Client: Which surface of the target does this minibinder cover? The target is an esterase from Aneurinibacillus, and the binder has 65 residues.

Target sequence: MLLNIHGFSSSGTNAKYTFLRSVFPEETIVSFDLPIEPRAAIRELEQSIEKHKTEPILLVGSSLGGFYAYYLSVKYDCHAALLNPSLMPFATLMDCLGENTNYDTGEPFVFTEGHIKQLRDMFQEIYLEGNHALLHVFVCEDDERLDHTQTRKMLKGCGTFVSFPNGGHRFAELERIQDTMSHIYAALIK

Starting binder: MPRKLSRSERFSIMQVANERLPKEDFDILLSFMRKYRKDPEVFNVAPPEVQRLYLAIHNEAMRRR

Structure prediction before any mutation:
Amino acid sequence: MLLNIHGFSSSGTNAKYTFLRSVFPEETIVSFDLPIEPRAAIRELEQSIEKHKTEPILLVGSSLGGFYAYYLSVKYDCHAALLNPSLMPFATLMDCLGENTNYDTGEPFVFTEGHIKQLRDMFQEIYLEGNHALLHVFVCEDDERLDHTQTRKMLKGCGTFVSFPNGGHRFAELERIQDTMSHIYAALIK
Amino acid sequence: MPRKLSRSERFSIMQVANERLPKEDFDILLSFMRKYRKDPEVFNVAPPEVQRLYLAIHNEAMRRR
């Protein structure tokens, strides 16, 4: 089972979901709209992990969803594919405090200091746990929001690290990772 | 003298704050940084302990850049 974890201001029907459906047409792919509150989002993702605990699970997360995938990988010993992950979202999302509009749905939402505090607490819970062998990291070096030289340092010892000179924060040209994603998942189900 | 910060500078400050500060001080700095982003002059009216906290983290963050 693949669990797609969308980023900030996104939805369960994002470009990453469409990509995963094209690569894995016969696999179970779980993807849904997450609550904005980080702890609530984690509780819903944990429910999906528990439902599928008897089968191989690959977490797939982008940006803030990359942080959630990393957090859950540490907690549940799951393999995770991280696309342009935002590993310190308490710092990255500070500028998003207040009123927002969901990029995919157009729905308004409020991002609060309480949400930032939850993200920092979650980071502190996993920061020293240290086993990155289950992480498969994919970055675009021209990401206009995130410095992936820091991503590389923080995730030293990960199972896979692939970088591209272009693609931006939204990770254009997802087909470039298709074969690697297929290999990662095939190794899980064998 | 309070000045506007870039996005990269605010990120660096929050990174240092996370590394150095216990929860209570991090939460204080977060609330201050939210106000400071809108209006740097809030530094001049902040309590002395908040001014000291900000300057300590700010100065370390700028040294690392």

Consultant: It covers a mostly helical patch where the target's nonpolar F90, A91 and M94 lie alongside the charged D95, E113, K117, R120 and D121. The binder presents its first two helices to it. All structures and binding changes here come from computation, not laboratory measurement. Each step mutates the template, meaning the best design so far.

Client: How would you classify K23Y: affinity-enhancing, affinity-reducing or neutral?

Consultant: Strongly affinity-reducing, by prediction. K23, in the binder's second helix, forms a salt bridge with the target's D121. Tyrosine has no positive charge to offer, and the variant cannot be placed reliably on the target, which suggests the pairing matters. K23 stays.

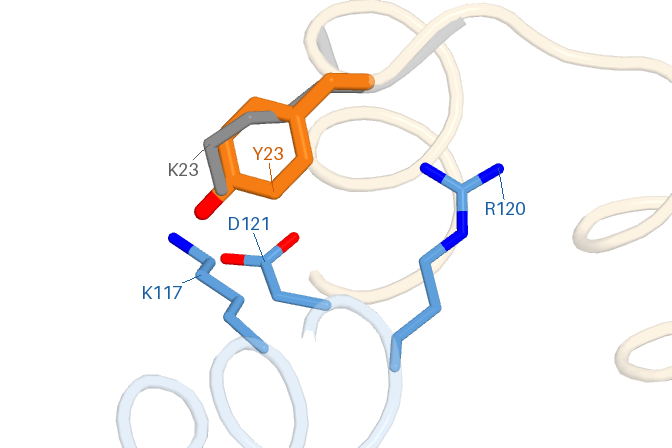
K23Y laid onto the template's pose, with the old side chain gray, the new one orange, and the target's K117, R120 and D121 blue. These views use one predicted model apiece and draw its polar contacts as dashes; a bond that most other predictions lack is treated as absent in the text.

Client: What is the expected binding consequence of L21K?

Consultant: Decline. L21, in the loop between those helices, hydrogen-bonds through its backbone to the target's R120. Lysine has the same backbone, yet no dependable binding arrangement emerges. Perhaps leucine helps hold the loop in shape, and the template keeps it.

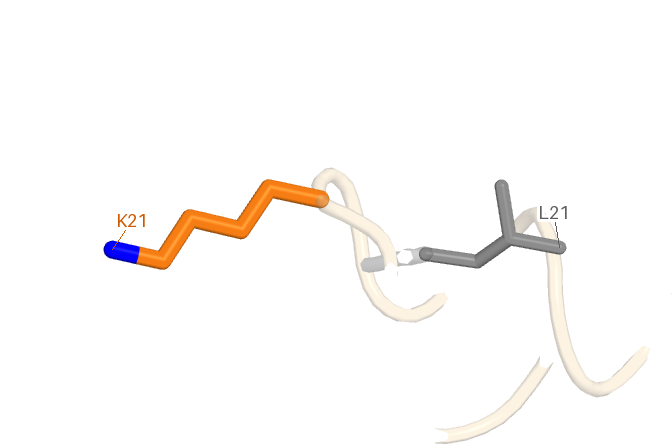
L21K laid onto the template's pose, with no target residue close enough to draw.

Client: Does F11S improve recognition of the target?

Consultant: Yes, predicted recognition improves greatly. F11, in the first helix, rests against the target's M88 and A91, whereas serine only grazes A91 and T92. Since less contact does better, the rigid ring may have been keeping the helix from seating well. F11S enters the template.

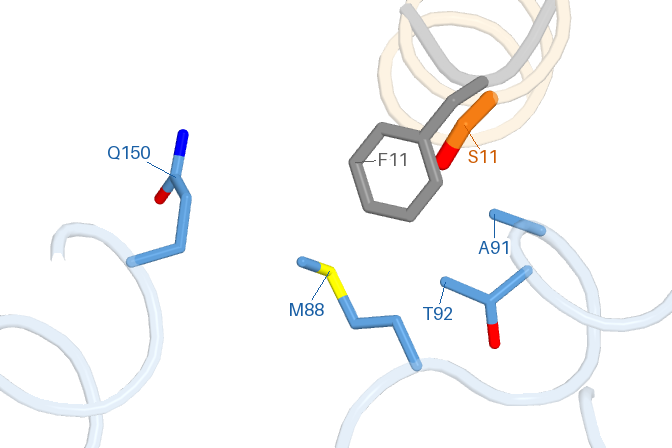
F11S beside the target's M88, A91, T92 and Q150.

Client: Would ordering N18D give me a better binder than I have now?

Consultant: No, it is predicted to be far worse. N18, in the first helix, lies against the target's F90 and F123 and hydrogen-bonds to R120 and Q124. With aspartate, the binder's placement becomes uncertain. A charge may be costly beside those aromatic rings, and the amide's hydrogen-bond donor is gone. N18 stays.

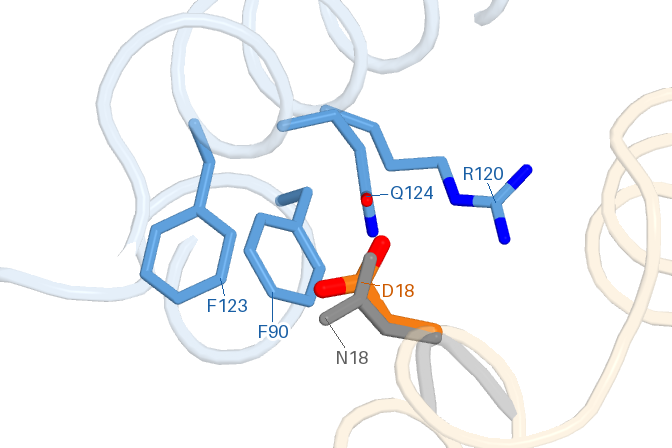
N18D laid onto the template's pose, with the target's F90, R120, F123 and Q124.

Client: So if I introduce R10V, does binding go down?

Consultant: No, predicted binding goes up. R10, in the first helix, touches the target's M94 and forms a salt bridge with D95, while valine keeps just the M94 contact. The binder's R37 also loses its bridge to D95, but its R7, S11 and L30 settle against the target's D95, A91 and M94, respectively. Closer packing seems to outweigh the lost charge pairs, and R10V is carried forward.

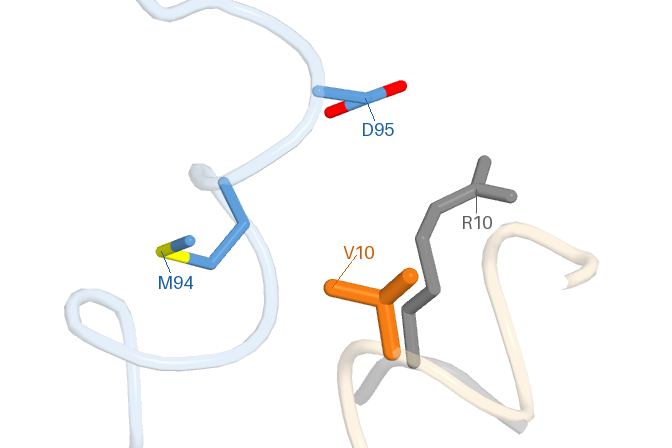
R10V with the target's M94 and D95.

Client: On this template, does N18D enhance affinity, reduce it or leave it alone?

Consultant: It reduces computed affinity. This time the contacts can be read: aspartate still meets the target's F90 and F123, keeps hydrogen bonds with Q124 and R120, and forms a salt bridge with R120. Even that pairing apparently fails to repay the cost of taking a charge out of water. The template retains asparagine.

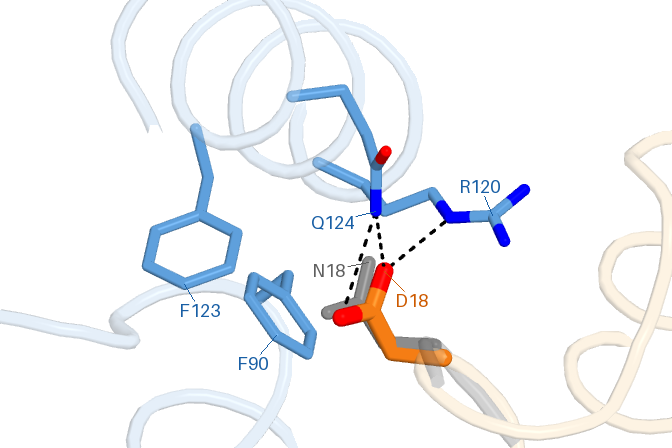
N18D among the target's F90, R120, F123 and Q124.

Client: Can you sum up the effect of R7H on binding?

Consultant: Negligible, as modelled. R7, in the first helix, forms a salt bridge with the target's D95 but sits near the like-charged R145. Histidine hydrogen-bonds to D95 and touches T92. Giving up both an attraction and a repulsion may even out, and R7 remains.

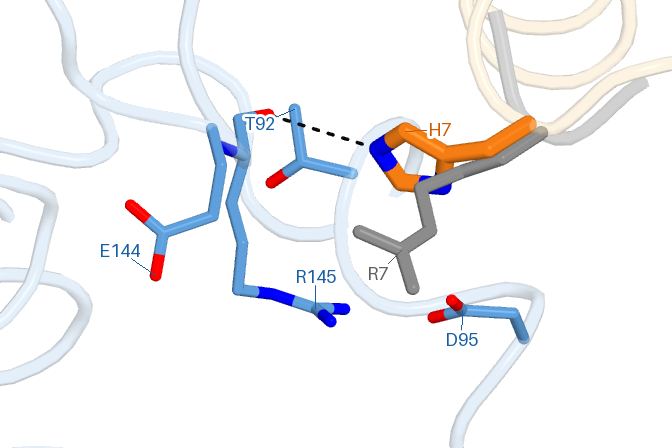
R7H with the target's T92, D95, E144 and R145.

Client: Is the target recognized better with R34A?

Consultant: Yes, modelled recognition improves. R34, in the second helix, lies against the target's L97 and forms a salt bridge with E113. Alanine simply touches E113. The contacts do not explain the gain, though immobilizing a long, flexible side chain can cost more than an exposed bridge returns. R34A joins the template.

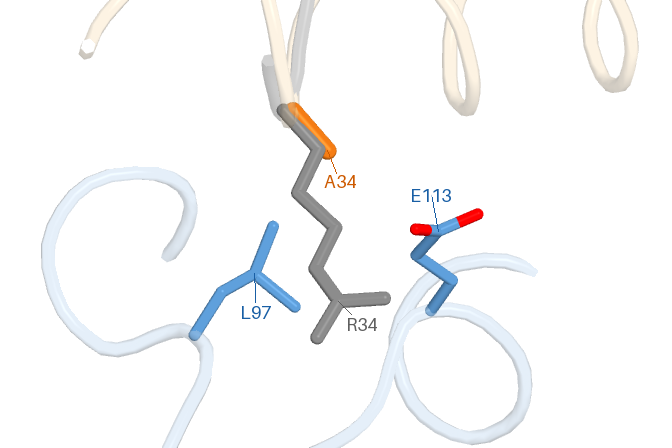
R34A with the target's L97 and E113.

Client: Would I get a better binder by ordering S11A?

Consultant: No, the prediction is an equivalent binder. Serine and alanine both sit against the target's A91, so the hydroxyl appears to add little at this first-helix position. The template keeps S11.

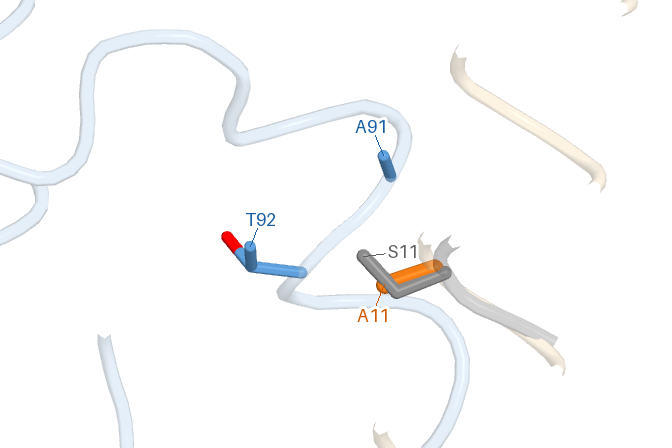
S11A beside the target's A91 and T92.

Client: If I introduce F26I, does binding drop?

Consultant: Yes, it is predicted to drop sharply. F26, in the second helix, leans on the target's F90 and R120, and the isoleucine variant has no trustworthy placement. A flat ring can suit both an aromatic neighbor and an arginine, and a shorter, branched side chain probably cannot fill the same space. F26 stays.

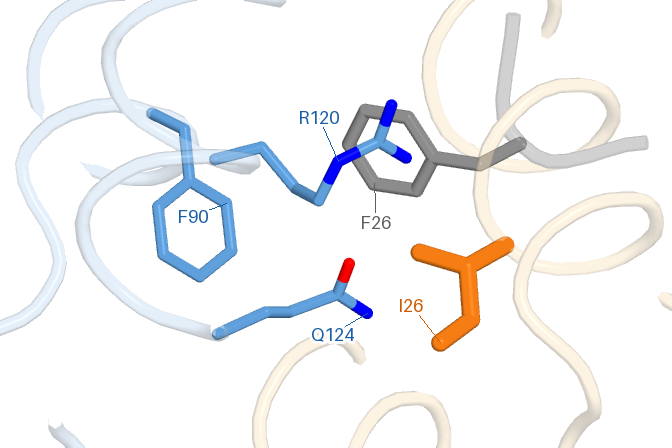
F26I with the target's F90, R120 and Q124.

Client: Where does R7N fall: enhancing, reducing or neutral?

Consultant: Neutral for predicted affinity. Asparagine stays against the target's D95, with a hydrogen bond replacing the salt bridge, and brings no positive charge near R145. As with histidine, a polar partner for D95 seems sufficient. The template is unchanged.

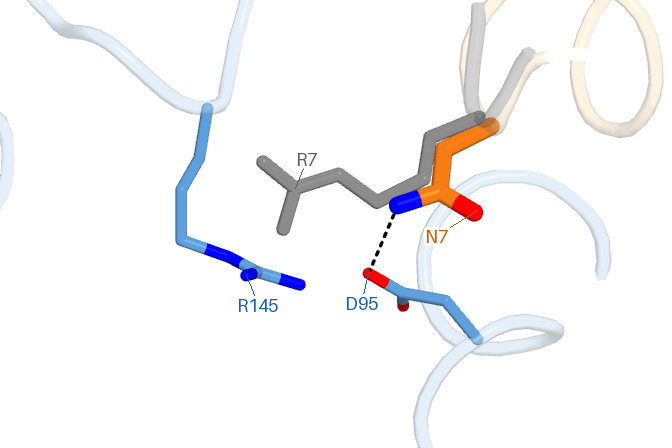
R7N with the target's D95 and R145.

Client: What verdict describes the predicted binding change for V10T?

Consultant: None. Threonine has nearly the shape of valine, with a hydroxyl replacing a methyl group, and both touch the target's M94. Compact shape may matter more here than strict hydrophobicity. V10 remains.

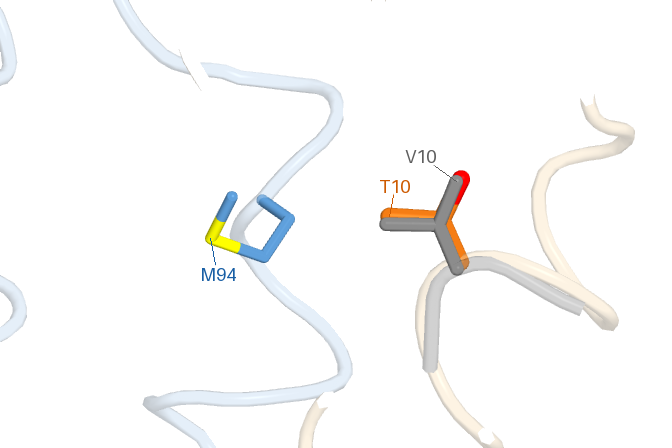
V10T beside the target's M94.

Client: Does M14F confer better recognition of the target?

Consultant: No, computed recognition worsens greatly. M14, in the first helix, fits against the target's A91 and M94. Phenylalanine reaches the same residues, but the binder's S11 loses contact with A91. The stiff ring may prop the helix away where flexible methionine adapts to the surface. M14 is kept.

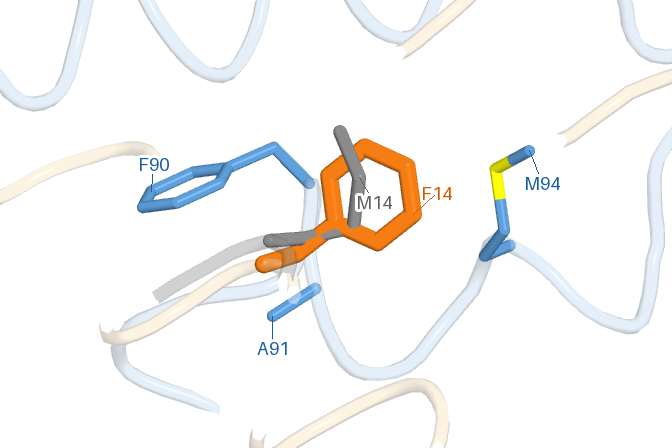
M14F with the target's F90, A91 and M94.

Client: Would ordering L30H improve on my current binder?

Consultant: No, it is expected to bind far worse. L30, in the second helix, nestles among the target's M94, E113, I116 and K117, and with histidine no reliable complex emerges. Even glutamate and lysine have nonpolar stems, so this site probably suits leucine much better than a polar ring. L30 stays.

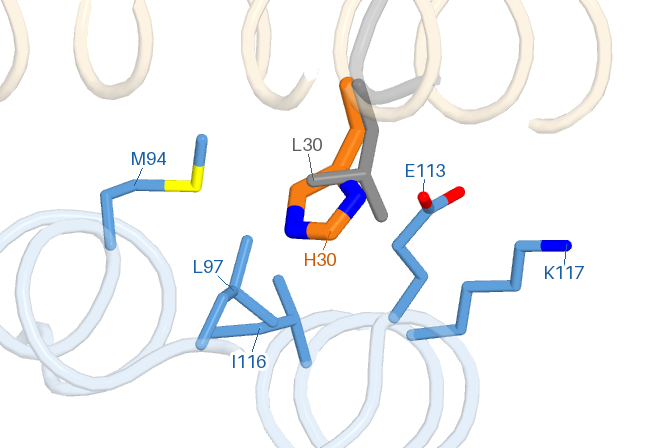
L30H laid onto the template's pose, with the target's M94, L97, E113, I116 and K117.

Client: And with S11L, does binding go down?

Consultant: No, predicted binding holds steady. Leucine keeps the contact with the target's A91 and adds T92. The binder's R7 stops resting against D95 and hydrogen-bonds to the target's backbone at T92 and R145. The position evidently has some room, so phenylalanine's problem may be its particular bulk and rigidity. S11 remains.

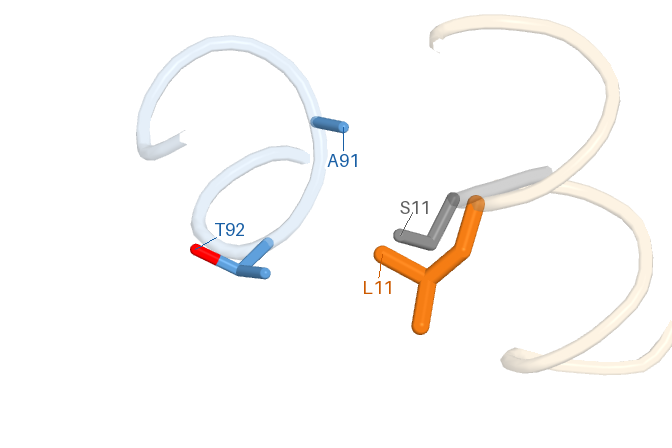
S11L beside the target's A91 and T92.

Client: How do you classify the effect of M1G on affinity?

Consultant: Neutral, by prediction. The position lies in the loop at the binder's N-terminus, where neither methionine nor glycine makes lasting contact with the target. The template stays as it is.

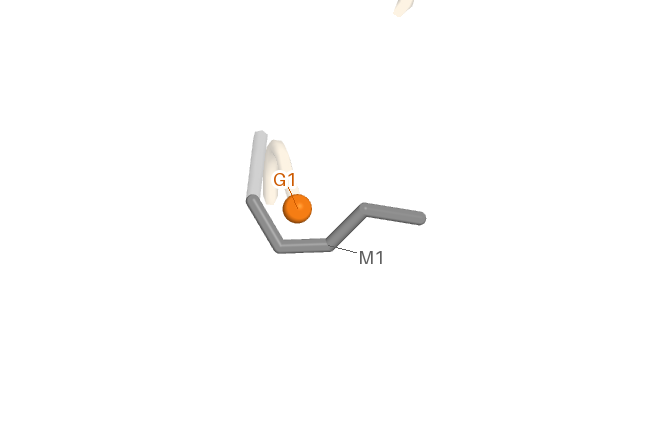
M1G, with no target residue close enough to draw.

Client: Briefly, what is the binding consequence of M14Y?

Consultant: A steep predicted decline. Where methionine fits against the target's A91 and M94, tyrosine leaves the binder without a convincing placement. Both aromatic replacements fare badly, which suggests this spot cannot accommodate a ring. M14 stays.

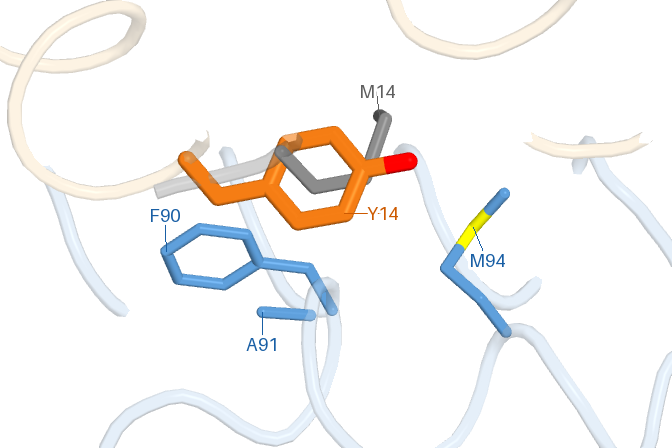
M14Y with the target's F90, A91 and M94.

Client: Does D27W bring improved recognition?

Consultant: No, predicted recognition worsens. D27, in the second helix, lies against the target's K117, and so does tryptophan. The contacts alone do not explain the difference, but a small acidic residue plausibly suits the positive lysine better than a bulky neutral one. D27 is retained.

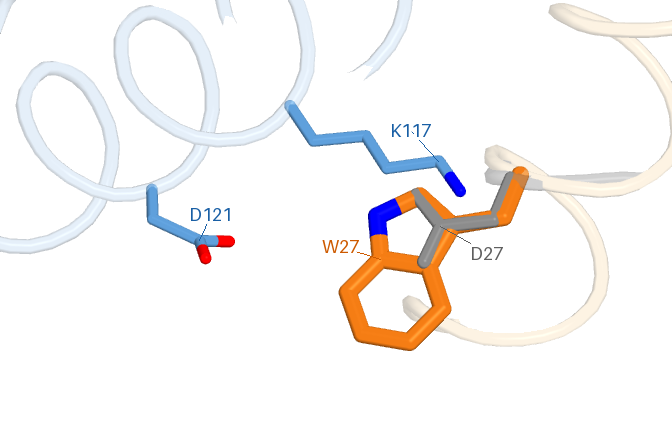
D27W with the target's K117 and D121.

Client: Which design comes out best overall?

Consultant: F11S+R10V+R34A, which is predicted to bind far better than the start and has a confidently modelled interface.

Its sequence: MPRKLSRSEVSSIMQVANERLPKEDFDILLSFMAKYRKDPEVFNVAPPEVQRLYLAIHNEAMRRR

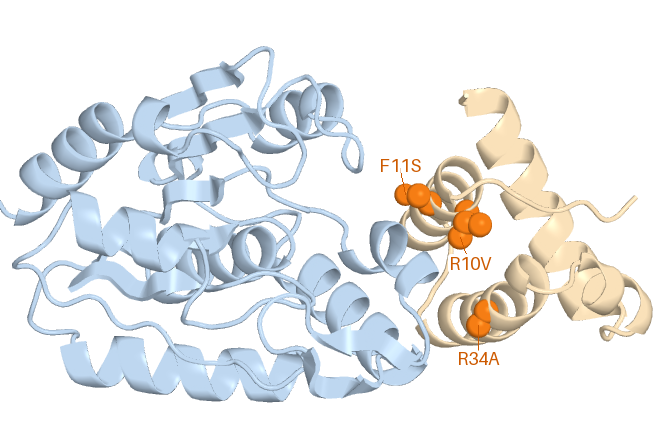
The whole final complex, with the target pale blue, the binder pale orange, and side chains that differ from the start as orange spheres.

Client: So what does this target want from a binder?

Consultant: The predictions favor a closely fitted nonpolar center: flexible M14 against the target's A91 and M94, aromatic F26 against its F90 and R120, and aliphatic L30 by its M94 and I116. Around that, they favor a neutral amide at binder position 18, a positive residue at 23 facing the target's D121, aspartate at 27 beside the target's K117, and leucine in the loop at 21.

They also prefer valine or threonine at binder position 10 and alanine at 34 over arginine, despite the salt bridges given up. Position 11 accepts serine, alanine or leucine, and position 7 accepts arginine, histidine or asparagine. They disfavor phenylalanine at 11, aromatic rings at 14, negative charge at 18, loss of the ring at 26 and a polar ring at 30. On this surface, how well a side chain fits appears to count for more than how much it touches.